Interviewer: The target is a lipoprotein from Bacteroidota, possibly just one domain of it.

Target sequence: MKISRLFYLFVVMLGCSNPKAELTEANKIHLENAVIFEVLESKLDSLQKIRTNETQNRNLQNLRQELEKLEEYMVEVPGFDHEHRHEGHNHNHETPIKYTDDQILAIQKEVKSELLKIKIRIENFK

Starting minibinder sequence: QDDEEEEMMEEEEEMLEELMEELEEMRESGEVDDPGIRAIIRQLENQALVQLIRLRFRRFRNRRRRRQRRRRRRRRRRRRRRRRRRR

Modelled complex:
Amino acid sequence: MKISRLFYLFVVMLGCSNPKAELTEANKIHLENAVIFEVLESKLDSLQKIRTNETQNRNLQNLRQELEKLEEYMVEVPGFDHEHRHEGHNHNHETPIKYTDDQILAIQKEVKSELLKIKIRIENFK
Amino acid sequence: QDDEEEEMMEEEEEMLEELMEELEEMRESGEVDDPGIRAIIRQLENQALVQLIRLRFRRFRNRRRRRQRRRRRRRRRRRRRRRRRRR
């Protein structure tokens, strides 16, 4: 990244940060992560049907366990769940998310980074 | 060696958790009024959160690795015992 692009980013950061824009970006990344996750699970399923080597099966199970652990960090983004999972039950408002908008976005980006690392390992799997 | 590495990672995780708690308290307390300093506190808190997630993943892999080595040692010991009892 060149110095001029860093300066531009700095000027943009001095502008007013829009909290709705951060959550919108976080939701976009969240949806991308969900798609990547499902694709990788499908690829792992296919690879496990073909592999008979004990070492290969263990490595595939390790990759699956990493996906399952990473799923714990795939948090929902406030305000973007349009399905309203309230099935007519108008009970109390659920506990507020402890994370700030910045933190939600940072989590989504870190999850994506880890997903892409796992993707490379699955694609290069021997 | 692996026990020392796990202990170091556990200590690092505890330090990051304490740092995040301190930064959160500074953010919420209102004692820091300067917008520039408040922005730095938010940035440090976000950085600590990312590092904490990465460290927890690293610890997850390490603990799994240790469990798998112990299972392989047990299987080798059982195979050796079965060969001796063949008589």

Designer: Every structure and binding change here is a computer prediction, not a measurement.

Interviewer: The first trial is F57Y, in the binder's second helix. What happens?

Designer: Predicted affinity decreases sharply. The binder's Phe57 rests against the target's Glu66, Lys69 and Leu70, but with tyrosine the complex cannot be placed reliably. The added hydroxyl may be hard to accommodate there.

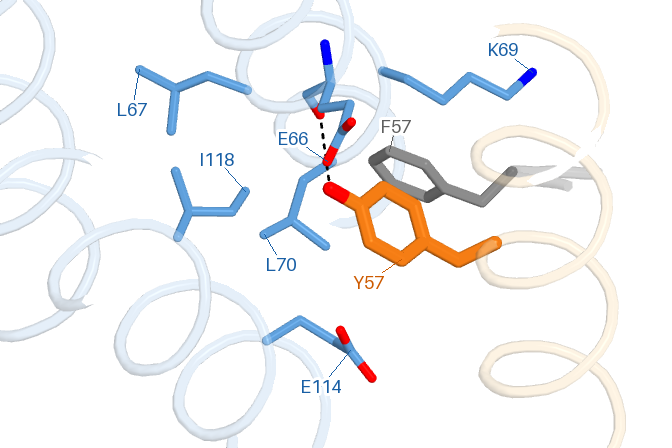
F57Y beside target Glu66, Lys69 and Leu70, with the old side chain gray, the new one orange and target residues blue. Throughout, dashed lines are the polar contacts of just the one model drawn; the text follows the consensus of the predictions, so the two can differ.

Interviewer: And F57L, at the same position?

Designer: That is expected to enhance affinity, so it becomes the baseline. Leucine keeps the contact with target Leu70 and trades Glu66 and Lys69 for Tyr73 and Glu114, while binder Ile53 loses touch with target Glu110. A smaller, branched hydrophobe seems to settle here better than a ring.

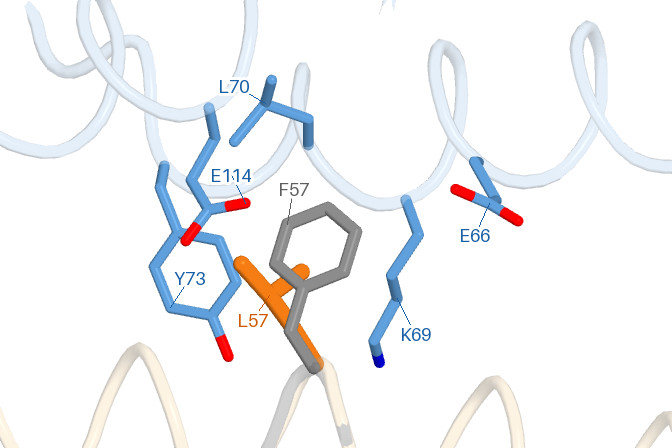
F57L with target Glu66, Lys69, Leu70, Tyr73 and Glu114.

Interviewer: What about Q68L, farther along that helix?

Designer: It is predicted to bind more weakly. Binder Gln68 lies against target Arg58 and hydrogen-bonds to Asn62, whereas leucine only grazes them. Binder Arg64 also loses its hydrogen bond to the backbone of target Asn62. This polar patch probably favors a side chain that can hydrogen-bond.

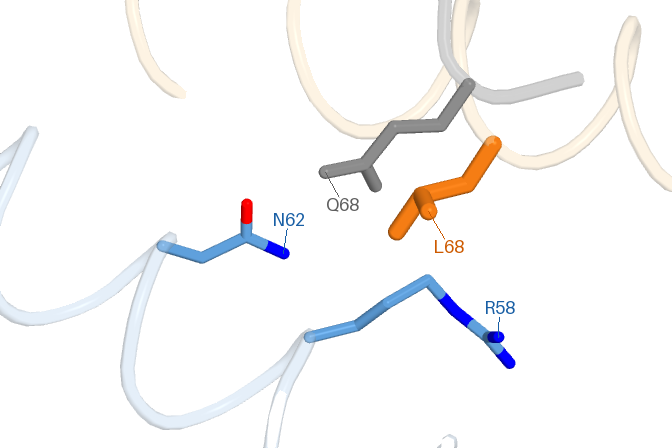
Q68L with target Arg58 and Asn62.

Interviewer: How does V50L fare?

Designer: It is expected to reduce affinity greatly. Binder Val50 touches target Glu110, and leucine reaches Ala106 as well. However, binder Ile53 loses target Ile107, and binder Arg64 loses its backbone hydrogen bond and approaches the similarly charged target Arg121. The extra bulk may push the helix out of position.

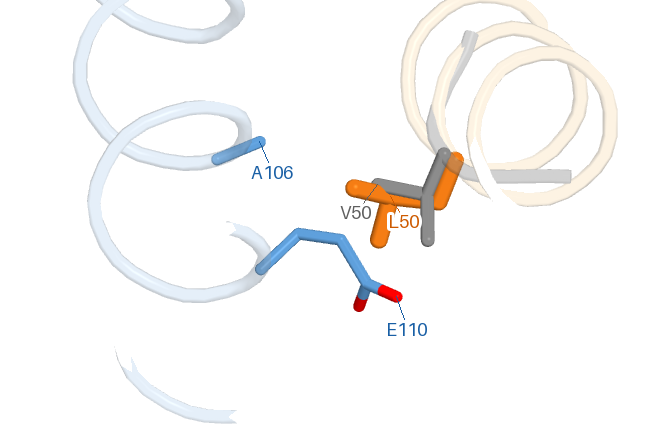
V50L with target Ala106 and Glu110, the old binder laid onto the new pose.

Interviewer: What does R75Y do?

Designer: Predicted affinity is essentially unchanged, and the baseline stays. Binder Arg75 forms a salt bridge with target Glu54, while tyrosine finds no lasting partner. That bridge apparently adds little, as is common for charge pairs at the edge of an interface.

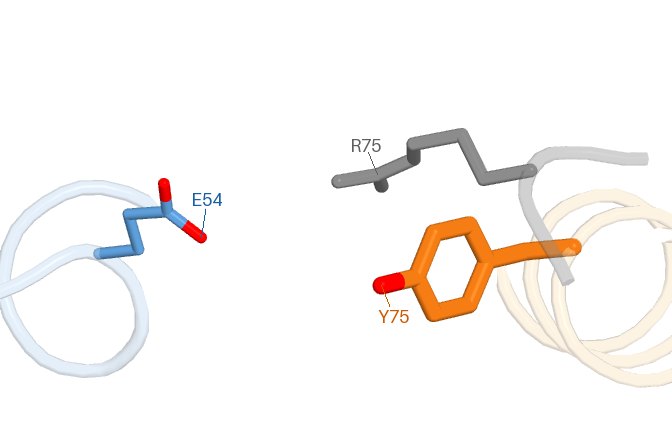
R75Y with target Glu54.

Interviewer: And L49Y?

Designer: The variant is predicted to bind far more weakly. Binder Leu49 nestles among the target's Tyr99, Gln103 and Ile107, and tyrosine leaves no trustworthy binding arrangement. I infer that this spot is too snug for a large ring with a polar tip.

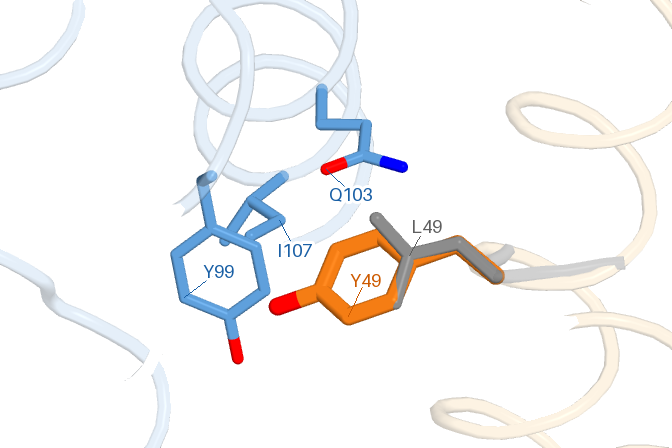
L49Y with target Tyr99, Gln103 and Ile107, the variant laid onto the earlier design's pose.

Interviewer: What comes of R42F?

Designer: It is predicted to be very harmful. Binder Arg42 makes a salt bridge with target Asp102, and with phenylalanine the binder's placement becomes uncertain. Either losing the charge or adding a ring beside an acidic residue could be responsible.

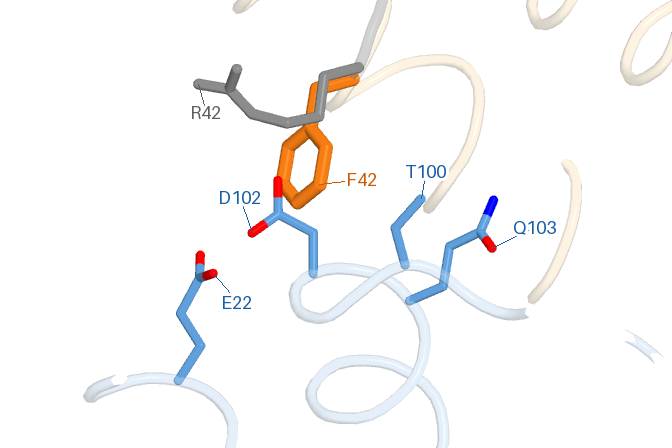
R42F with target Thr100, Asp102 and Gln103, the variant laid onto the earlier design's pose.

Interviewer: How about R27Y, in the binder's first helix?

Designer: Predicted affinity decreases steeply. Binder Arg27 only brushes target Thr100 and Gln103, and tyrosine makes no persistent contact with the target. Those contacts do not explain so large a drop.

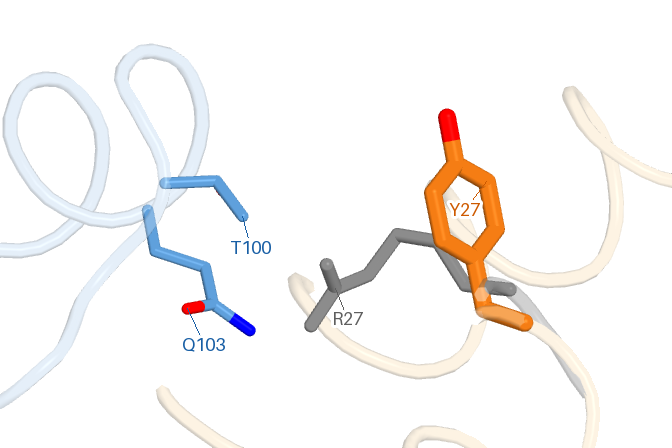
R27Y with target Thr100 and Gln103.

Interviewer: Back in the second helix, what about R75V?

Designer: It is predicted to be harmless but brings no gain, so arginine stays. Like tyrosine, valine gives up the bridge to target Glu54 and replaces it with nothing. Two very different substitutes now suggest that this bridge is dispensable.

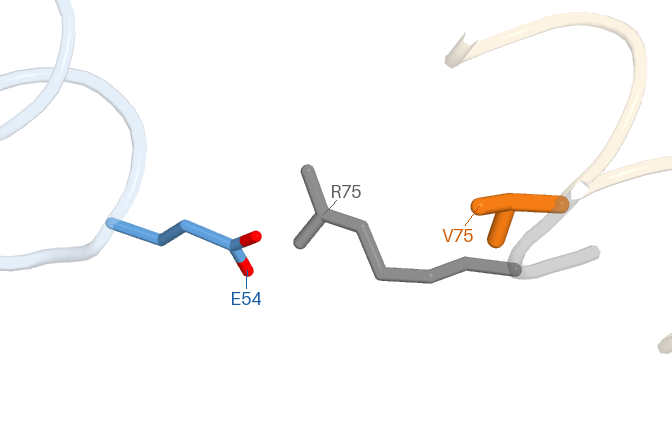
R75V with target Glu54.

Interviewer: What is the result for I53F?

Designer: It is expected to reduce affinity. Binder Ile53 sits against target Tyr73 and Ile107. Phenylalanine keeps Tyr73 and reaches Leu70, Glu110, Val111 and Glu114, but leaves Ile107. Binder Arg61 gains a salt bridge to target Glu114, yet nears Arg121. Meanwhile, binder Arg54 stops packing against target Glu110, and binder Leu57 against target Tyr73. The ring seems to win its contacts at its neighbors' expense.

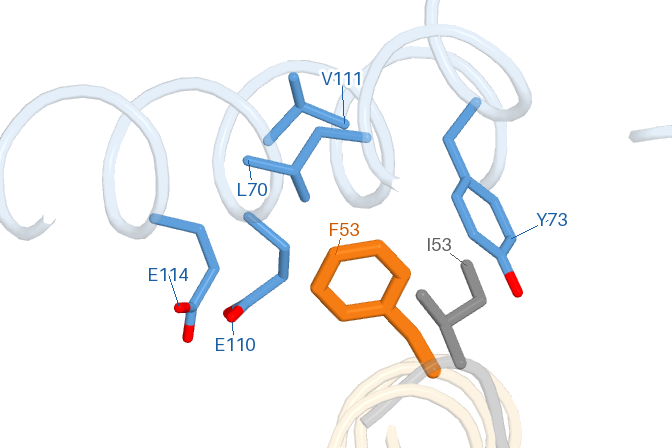
I53F with target Leu70, Tyr73, Glu110, Val111 and Glu114, the old binder laid onto the new pose.

Interviewer: And R64L?

Designer: This design is predicted to bind more tightly, and it becomes the baseline. Binder Arg64 touches target Asn62 and Glu66, with a hydrogen bond to the former's backbone and a salt bridge to the latter. Leucine gives up both bonds and lies against Asn62 and Gln65. The gain comes even though binder Arg61 and Arg71 now sit near target Arg121 and Arg58, respectively. Perhaps a compact, helix-friendly side chain costs less to hold in place than a flexible, well-hydrated arginine.

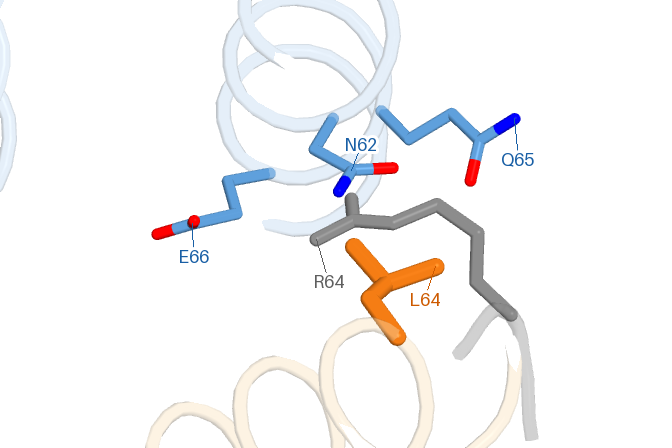
R64L with target Asn62, Gln65 and Glu66.

Interviewer: What does E24N do in the first helix?

Designer: Predicted affinity hardly moves, so the edit is not kept. Neither glutamate nor asparagine at binder position 24 has a stable contact with the target, which probably explains the indifference.

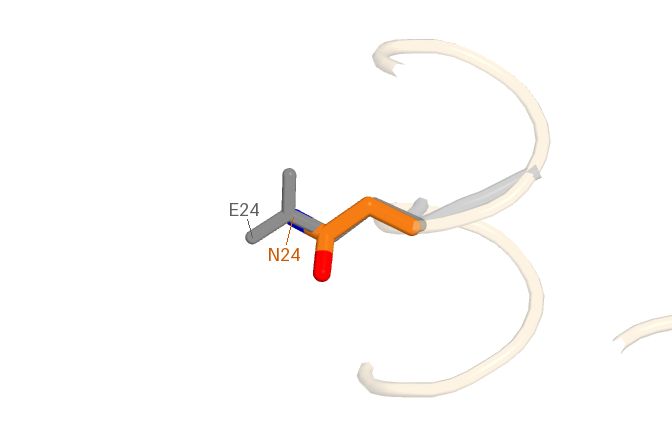
E24N, with no target residue close enough to be drawn.

Interviewer: How does I53V turn out?

Designer: Predicted affinity decreases. In the current baseline, binder Ile53 touches target Tyr73, Ile107 and Glu110, while the shorter valine reaches only Tyr73. Both valine and phenylalanine lose Ile107, so isoleucine appears to have the shape needed to span this site.

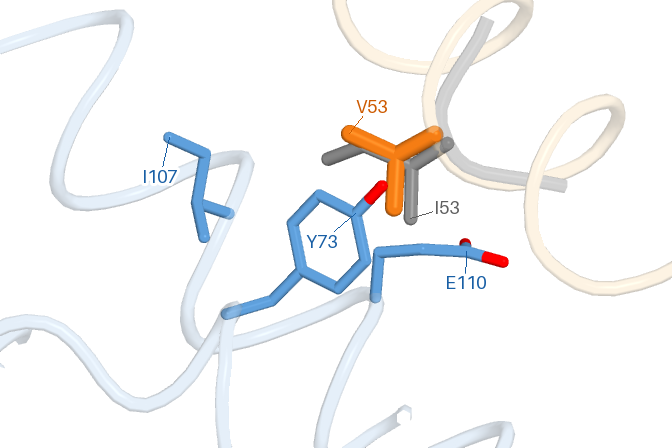
I53V with target Tyr73, Ile107 and Glu110.

Interviewer: What happens with M20I/E45D/L57Y together?

Designer: The combination is expected to reduce affinity substantially. At binder position 20, isoleucine loses methionine's faint contact with target Gln103. At 45, the shorter aspartate loses glutamate's hydrogen bond to that same residue. At 57, tyrosine keeps target Lys69, Leu70 and Glu114 and hydrogen-bonds to the backbone of Glu66, but loses Tyr73. Binder Arg61 moves clear of target Arg121, which does not rescue the design. Tyrosine at 57 is suspect given the first trial, but this trial cannot separate the edits.

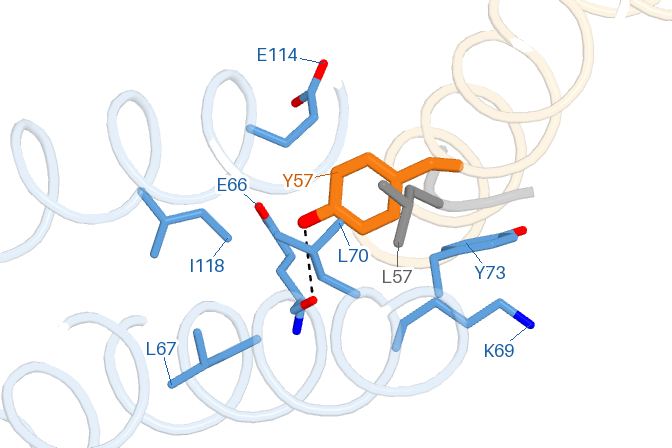
L57Y with target Glu66, Lys69, Leu70, Tyr73 and Glu114.

Interviewer: And M20F/N46V/Q68D?

Designer: Predicted affinity increases, and all three edits enter the baseline. Binder Phe20 rests on target Gln103, which methionine only skims. Binder Val46 keeps asparagine's contact with target Asp102 and adds Gln103. Binder Asp68 stays against target Arg58, where a negative charge should be welcome, and restores the hydrogen bond to Asn62 that Gln68 lacks in the preceding baseline. Each change could plausibly help, but none is tested alone.

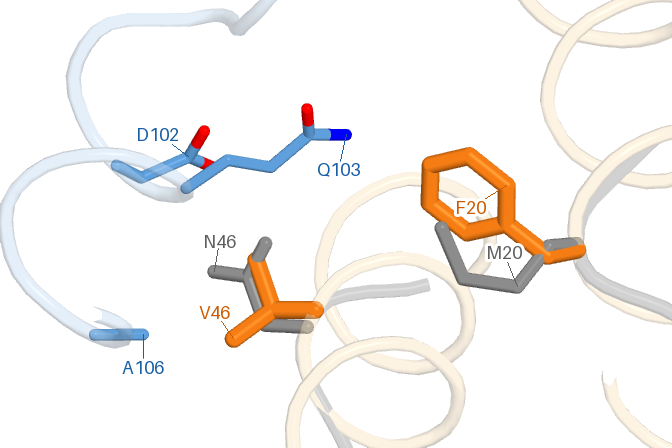
N46V and M20F with target Asp102, Gln103 and Ala106.

Interviewer: What about F60H?

Designer: It is predicted to bind about as tightly as the baseline, so phenylalanine stays. Binder Phe60 lies across target Gln65, Glu66 and Lys69. Histidine keeps Lys69 and hydrogen-bonds to the backbone of Gln65, which may offset the lost packing.

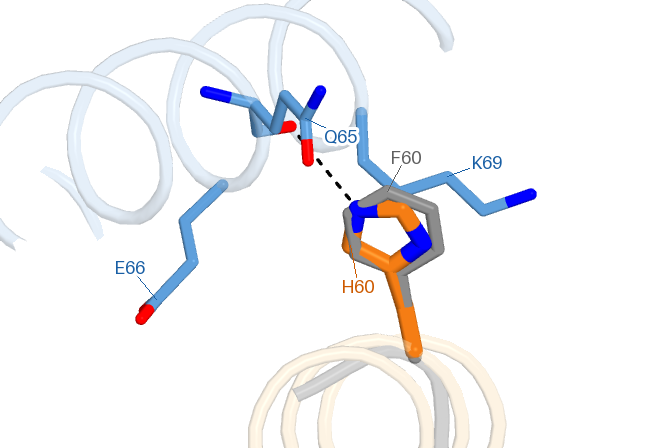
F60H with target Gln65, Glu66 and Lys69.

Interviewer: Which design comes out best overall?

Designer: The one carrying M20F/N46V/F57L/R64L/Q68D. It is predicted to bind far more tightly than the starting design, with a confidently modelled interface.

Final sequence: QDDEEEEMMEEEEEMLEELFEELEEMRESGEVDDPGIRAIIRQLEVQALVQLIRLRLRRFRNRLRRRDRRRRRRRRRRRRRRRRRRR

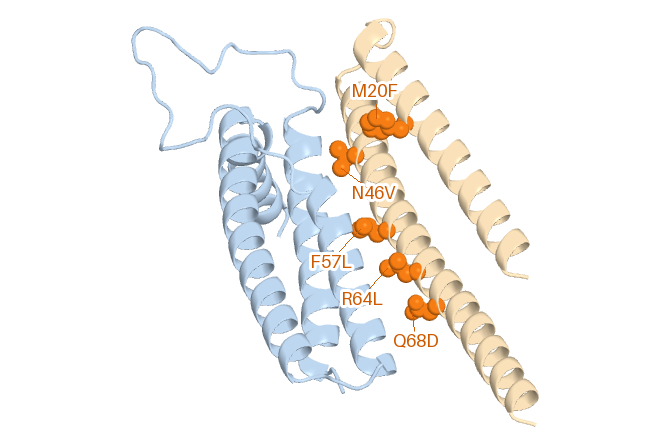
The final complex, with the target pale blue, the binder pale orange and side chains that differ from the start as orange spheres.

Interviewer: So what does this target want from a binder?

Designer: The predictions favor a helix presenting precisely sized aliphatic side chains: binder Leu49, Val50, Ile53 and Leu57, against a target surface that includes Leu70, Tyr73, Tyr99, Ile107 and Glu110. They argue against tyrosine at 49 or 57, leucine at 50, and either phenylalanine or valine at 53.

On one flank, they favor keeping binder Arg42, initially paired with target Asp102, and Arg27, whose role is unexplained. Binder Phe20, Glu45 and Val46 gather around target Gln103, though their individual contributions are unresolved.

On the other flank, they favor leucine over arginine at binder position 64, and a hydrogen-bonding residue rather than leucine at 68, beside target Arg58 and Asn62. Binder position 60 accepts phenylalanine or histidine, while 24 and 75 tolerate the substitutions tried. Throughout, a side chain that fits without displacing its neighbors tends to do better in the predictions than one that simply touches more of the target.